Biochemist: What surface does this 77-residue minibinder cover on its target, a TetR-family transcriptional regulator from Dethiosulfovibrio?

Target: MGRRTREEAAKTRKRLLDVSAELFSVRGVDGVTLVEIGREAGFTKGALYRHFGGKAGLLLELMDYAVDIVDRIEESTLSGEGPPLERLSTMAREEISIFEESENARRLLSIFLDRRSLVEDERVLLAIEGMRESTLIRIEKALTEARGAGDISRSVNLRAAAESLRFLIFGLMERSLYSSESFSPSSLVGPMLDLYFRGLAD

Starting binder: GAARIKEITIEDTTELLKNMQDFMDAGFASPEMEKLFSDAQAFLSIVQNNTLTERQLIAKRAEYHKFARDLRKIQDQ

Structure prediction before any mutation:
Amino acid sequence: MGRRTREEAAKTRKRLLDVSAELFSVRGVDGVTLVEIGREAGFTKGALYRHFGGKAGLLLELMDYAVDIVDRIEESTLSGEGPPLERLSTMAREEISIFEESENARRLLSIFLDRRSLVEDERVLLAIEGMRESTLIRIEKALTEARGAGDISRSVNLRAAAESLRFLIFGLMERSLYSSESFSPSSLVGPMLDLYFRGLAD
Amino acid sequence: GAARIKEITIEDTTELLKNMQDFMDAGFASPEMEKLFSDAQAFLSIVQNNTLTERQLIAKRAEYHKFARDLRKIQDQ
Repeated sequence: MGRRTREEAAKTRKRLLDVSAELFSVRGVDGVTLVEIGREAGFTKGALYRHFGGKAGLLLELMDYAVDIVDRIEESTLSGEGPPLERLSTMAREEISIFEESENARRLLSIFLDRRSLVEDERVLLAIEGMRESTLIRIEKALTEARGAGDISRSVNLRAAAESLRFLIFGLMERSLYSSESFSPSSLVGPMLDLYFRGLAD
Repeated sequence: GAARIKEITIEDTTELLKNMQDFMDAGFASPEMEKLFSDAQAFLSIVQNNTLTERQLIAKRAEYHKFARDLRKIQDQ
């Protein structure tokens, strides 16, 4: 397959993923069939099955897209220069920013927050758990550096601190997804990070 | 638990390595592809030959998916 044909296949794959993300986010994963996705994207059920191996494979592809976004932010912010707690603050603000700026990021989050239908596929569940653990490991590494620099009390449980930061970020985004009111996660992330980091110093 | 996660990870990585080999055999070998293949082989060896906790094996799921994404990026070039 030549380069031009691969570019066309990549565009087709992206369109299919975008249609799938929209339908899943509006109707839930259980509320959408491969036939419906095919109809909206212009493909047969058989073609979708060959490309993705079914709904579970399609969900794994959507997750890979989400993980690429998150991994780029976390890698660029946490492996950079400067105080580790400032790097964690930057990471949290950039994750909130991409969530606020990107409709696809919001759709992907809403799909993977609906854990009930996702846990029926063991590989999808393991992919979600793996992504979560990967983020926690990165945060723990930065927190370990911060404690070594004297910025965090030696009594702090670093795993609990990492979990707390992740819950803070996801709680802001989740509230934004399920509120019909104008709620901006970026309006609260600063004050909440201030409280969080002040607590780590004690 | 841990045994099941290990089993699935070995299965998935073995299939991934086969897909990489098939891609290279079809004429698409490159230094980038060969390095990815070598790294995935080392990853499989780590999973097969070590006693890992459930938490460590869950983290290996993320590493597996990164190999799969990197393969797709090469294939899409």

Structural biologist: A mostly helical face. Binder helix 1 lies against target E122, R123 and L126, while helix 3 runs from target E133 past A127 to an acidic stretch of E61, D64, D68 and D71. All structures and outcomes here are computed, with no experimental confirmation.

Biochemist: Tell me whether the binder's I58Y variant gains or loses predicted affinity.

Structural biologist: Neither; it is about unchanged. In helix 3, I58 rests against target E129, and tyrosine also reaches L126 and E133. The wider contact brings no clear benefit, so isoleucine stays.

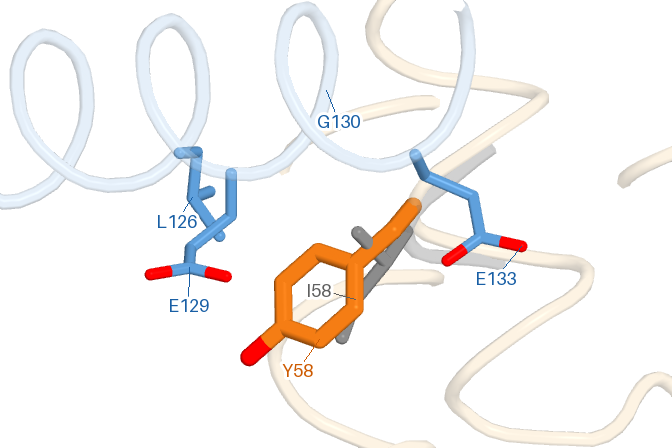
I58Y near target L126, E129 and E133, with the old side chain gray, the new one orange and target residues blue. In every panel, a dashed line is a polar contact in that particular model; a bond that most other predictions lack is treated as absent in the text.

Biochemist: Does Q77W reduce predicted affinity?

Structural biologist: Yes, it reduces it. The terminal glutamine only grazes target R3 and R6. Tryptophan lies against target F43, H51 and F52, hydrogen-bonding to H51, while binder F28 loses target R6. Reaching that aromatic patch may disturb the fit elsewhere.

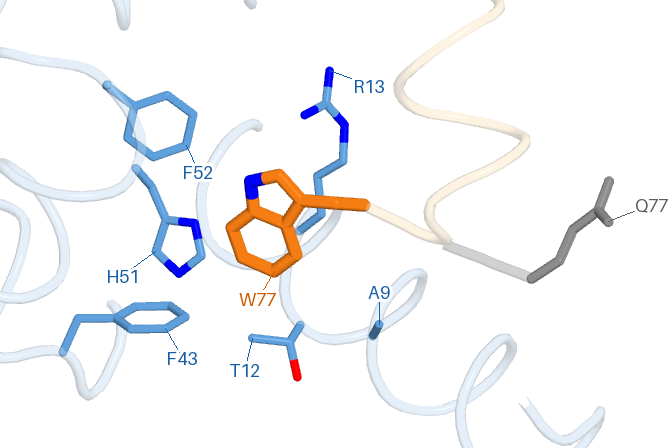
Q77W near target F43, H51 and F52, with the old binder laid onto the new pose.

Biochemist: True or false: R4K+R72K would boost predicted affinity.

Structural biologist: False; it goes down. In helix 1, binder R4 forms a salt bridge with target E122, which lysine hardly reaches. In helix 3, binder R72 bridges target E61 and D64, but lysine keeps only E61. Binder R69 loses its D64 bridge too. Arginine's broader charged group may suit these carboxylates better, though neither edit is isolated.

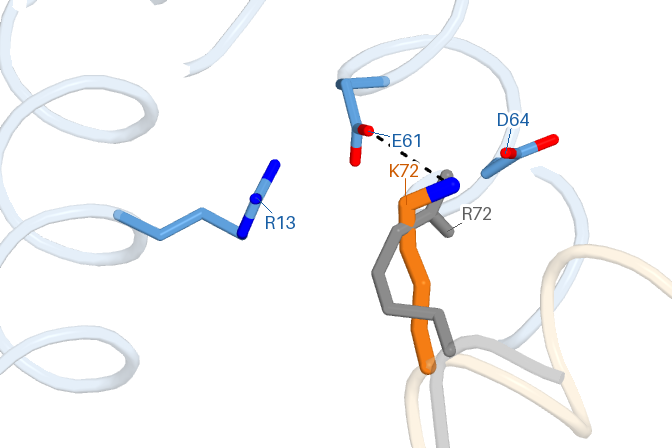
R72K beside target R13, E61 and D64.

Biochemist: Does the R61Y variant gain or lose in the model?

Structural biologist: It gains predicted affinity and becomes the current lead. In helix 3, binder R61 leans on target L126, whereas tyrosine covers both L126 and A127. An aromatic ring probably suits those nonpolar side chains better than a charged group does.

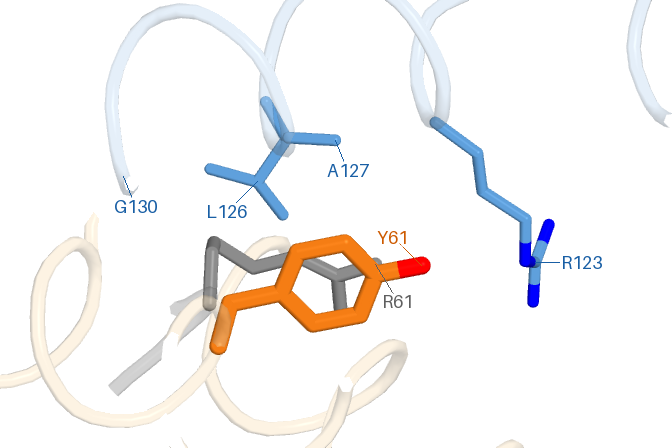
R61Y beside target R123, L126, A127 and G130.

Biochemist: Does I8Q+A62N reduce the current lead's predicted affinity?

Structural biologist: Yes, sharply. Binder I8 nestles against target E122, R123 and L126, and binder A62 against target G130. With the two amides, the model cannot place the binder reliably, so there are no new contacts to read. Polar groups may be costly in these close-packed spots, but I cannot separate the edits.

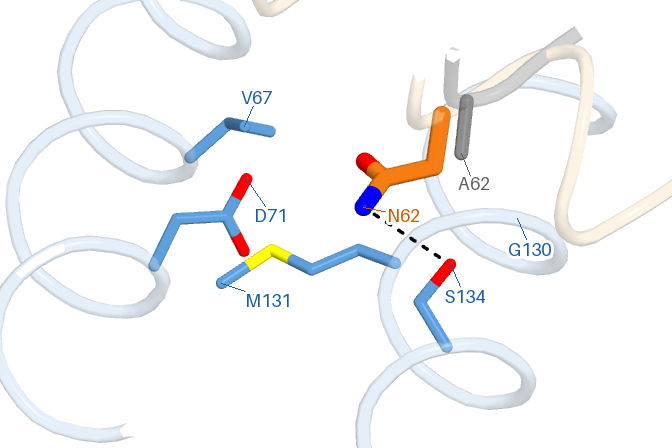
A62N with target V67, D71, G130, M131 and S134.

Biochemist: True or false: F28E would boost predicted affinity.

Structural biologist: False; it stays about level. In a binder loop, F28 lies against target R6, and glutamate replaces that packing with a salt bridge. Either way of meeting the arginine seems acceptable. The current lead keeps phenylalanine.

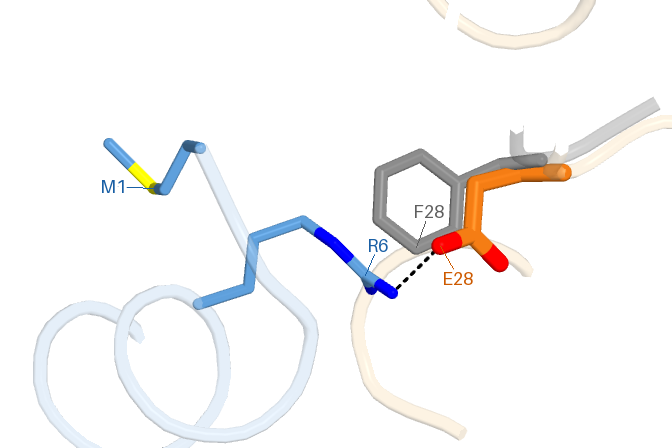
F28E beside target M1 and R6.

Biochemist: Tell me whether I8W gains or loses predicted affinity.

Structural biologist: It loses a great deal. Tryptophan touches the same target residues as isoleucine, E122, R123 and L126, and binder R4 even loses an unfavorable approach to target R123. The contacts do not explain the loss; perhaps the ring is too bulky.

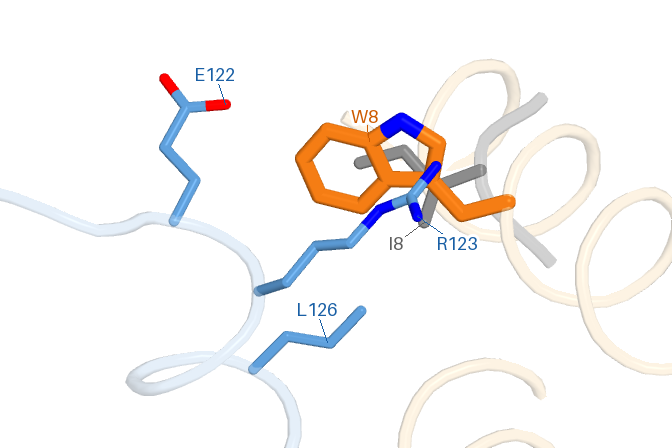
I8W against target E122, R123 and L126.

Biochemist: Does Q77Y reduce predicted affinity?

Structural biologist: Yes, it does. In the current lead, binder Q77 makes a backbone hydrogen bond to target R6. Tyrosine loses it and merely brushes R3 and R6. As with tryptophan, an aromatic residue may position the tail poorly.

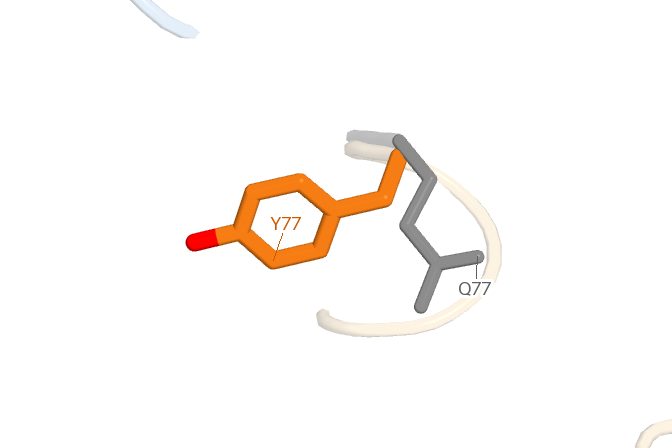
Q77Y, with no target residue close enough to draw.

Biochemist: True or false: A62H would boost predicted affinity.

Structural biologist: False; it holds roughly level. Alanine touches only target G130. Histidine adds V67, M131 and S134, with hydrogen bonds to D71 and the M131 backbone, while binder Q77 loses its bond to target R6. A larger, polar residue apparently fits here without a net gain, so polarity alone at 62 is a weak explanation for I8Q+A62N. Alanine stays.

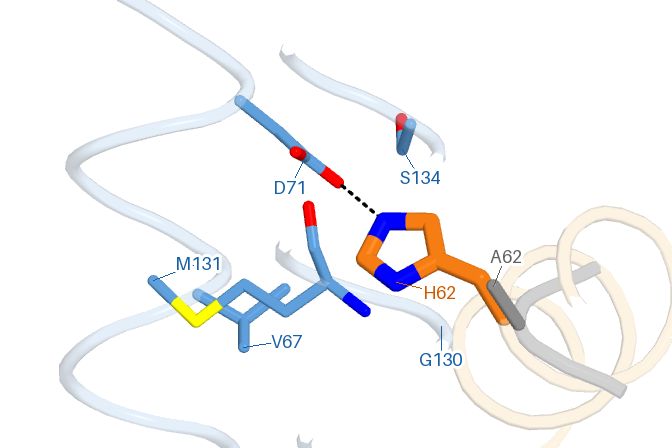
A62H among target V67, D71, G130, M131 and S134.

Biochemist: Does Q75K gain or lose predicted affinity?

Structural biologist: Neither, to any clear degree. Near the end of helix 3, glutamine and lysine both make a backbone hydrogen bond to target R6, which probably leaves the side chain little role. The edit is not kept.

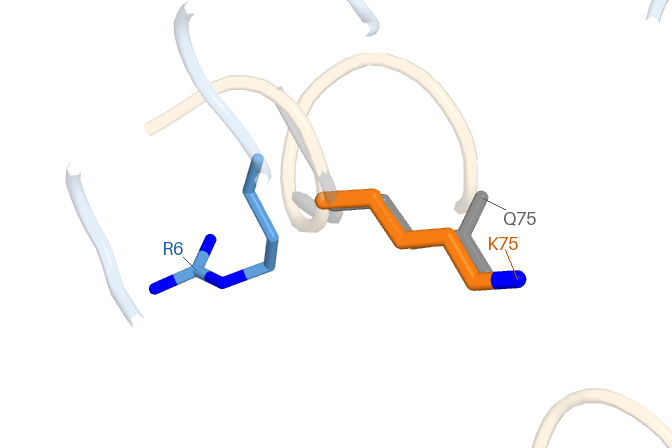
Q75K beside target R6.

Biochemist: Does H65F+R69N reduce predicted affinity?

Structural biologist: Yes, by a large margin. Binder H65 touches target A127, and phenylalanine adds L60, M63, D64 and V67. But binder R69 lies along target D64 and V67 and forms salt bridges with D64 and D71, whereas asparagine only touches and hydrogen-bonds to D68. Losing charge pairs on this acidic stretch is a plausible cause, although the ring beside D64 could contribute.

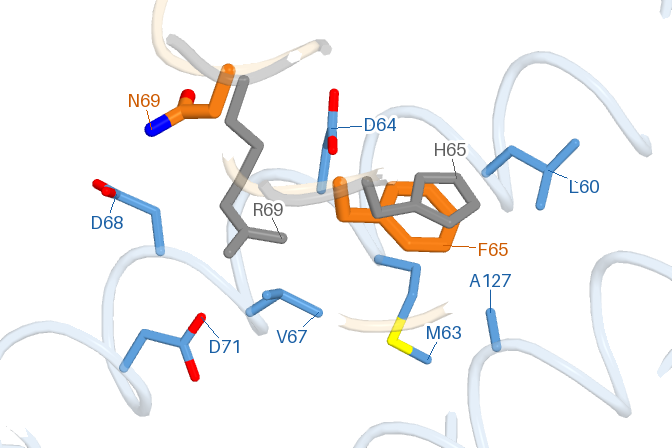
H65F+R69N with target L60, M63, D64, V67, D68, D71 and A127.

Biochemist: True or false: A62F+R72Y would boost predicted affinity.

Structural biologist: False; it falls steeply. Phenylalanine extends from target G130 to V67, M131 and S134, without histidine's hydrogen bonds. Tyrosine replaces binder R72's like-charge contact with target R13 by a hydrogen bond, but gives up the E61 salt bridge. Binder R69 also loses target D64 and V67, though binder K66 gains a bridge to D71. The charge network rearranges, and either edit could be responsible.

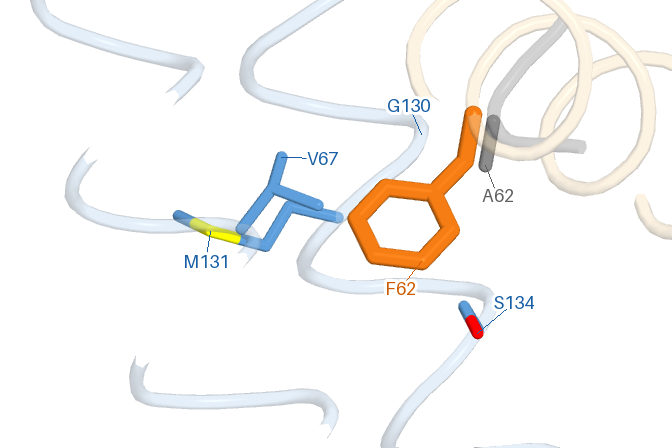
A62F among target V67, G130, M131 and S134.

Biochemist: Tell me whether Y61E+R72Y gains or loses predicted affinity.

Structural biologist: It loses heavily, and no dependable binding arrangement emerges. The pair removes the ring covering target L126 and A127 along with the arginine bridging target E61. A carboxylate seems ill suited to that nonpolar patch. R72Y appears in both this step and the previous one, making it suspect, but never alone.

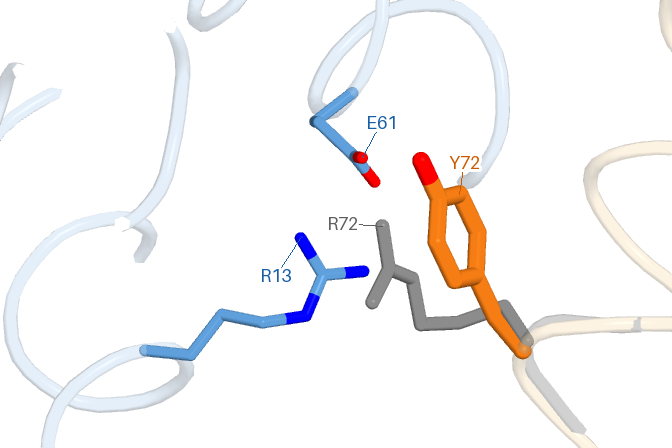
R72Y near target R13 and E61, with the variant laid onto the earlier design's pose.

Biochemist: Does A40G+Q77R reduce predicted affinity?

Structural biologist: No, it leaves it about as is. Position 40, in binder helix 2, has no consistent target contact with either residue. Arginine at 77 retains glutamine's backbone hydrogen bond to target R6, suggesting the tail tolerates a flexible polar side chain. Neither edit is carried forward.

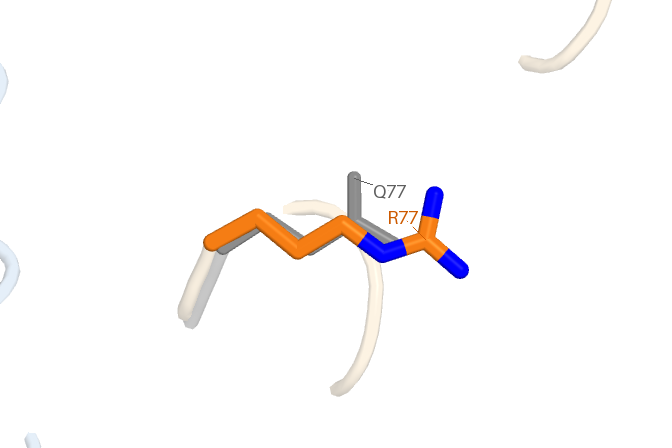
Q77R, with no target residue near enough to be shown.

Biochemist: True or false: H65R+A68R would boost predicted affinity.

Structural biologist: True, it goes up, and this becomes the current lead. Binder 65 trades its touch on target A127 for packing against L60 and a salt bridge to D64. Binder 68, which has no regular contact as alanine, now bridges target E61. Both long, positive side chains complement the acidic stretch, which probably explains the gain, but their shares are unknown.

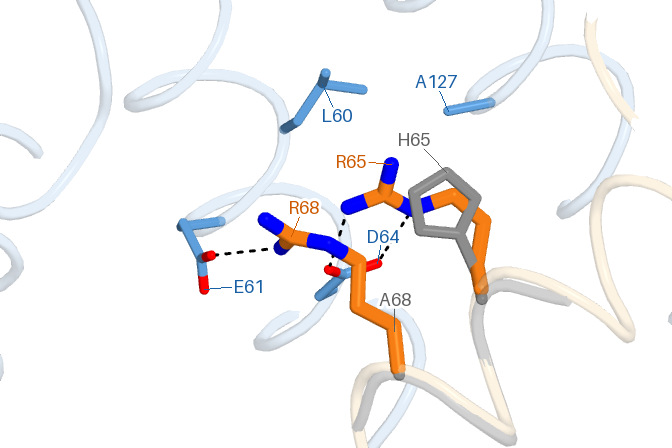
H65R+A68R with target L60, E61, D64 and A127.

Biochemist: On this lead, does I8W gain or lose predicted affinity?

Structural biologist: It loses. Again tryptophan meets the same target E122, R123 and L126 as isoleucine. Binder D76 gains contact with target A10, while binder I58 loses target E133. These shifts offer no clear cause, but losses in two backgrounds suggest position 8 suits a smaller side chain.

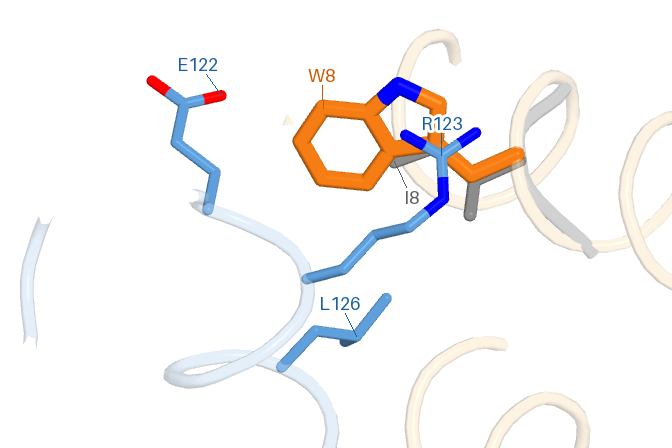
I8W beside target E122, R123 and L126.

Biochemist: Which design comes out best overall?

Structural biologist: The one carrying R61Y+H65R+A68R. It is predicted to bind far better than the start, with a confidently modelled interface.

Final binder: GAARIKEITIEDTTELLKNMQDFMDAGFASPEMEKLFSDAQAFLSIVQNNTLTERQLIAKYAEYRKFRRDLRKIQDQ

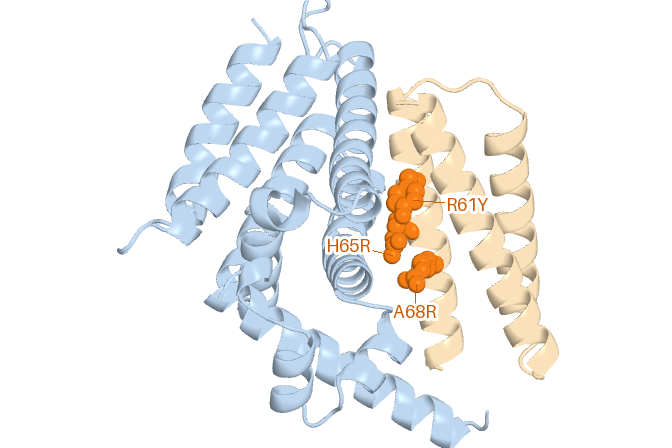
The final complex, with the target pale blue, the binder pale orange and side chains that differ from the start as orange spheres.

Biochemist: So what does this target want from a binder?

Structural biologist: The predictions favor nonpolar packing flanked by complementary charges. Around target L126 and A127, they favor isoleucine at binder 8 and tyrosine at 61. Along the target's acidic stretch from E61 to D71, they favor arginines at binder 65, 68 and 69, and keeping the one at 72, though that evidence comes from paired edits and 72 has no salt bridge in the final model. The design also retains binder R4 against target E122, binder E11 and D12 against target R123, and binder R55 against target E133 and E140.

Binder 28, 58, 62 and 75 each tolerate an alternative without predicted gain. The predictions disfavor tryptophan at 8, aromatics at 77, and the pairs that replace arginine at 69 or 72. Extra contacts alone are no promise of tighter predicted binding.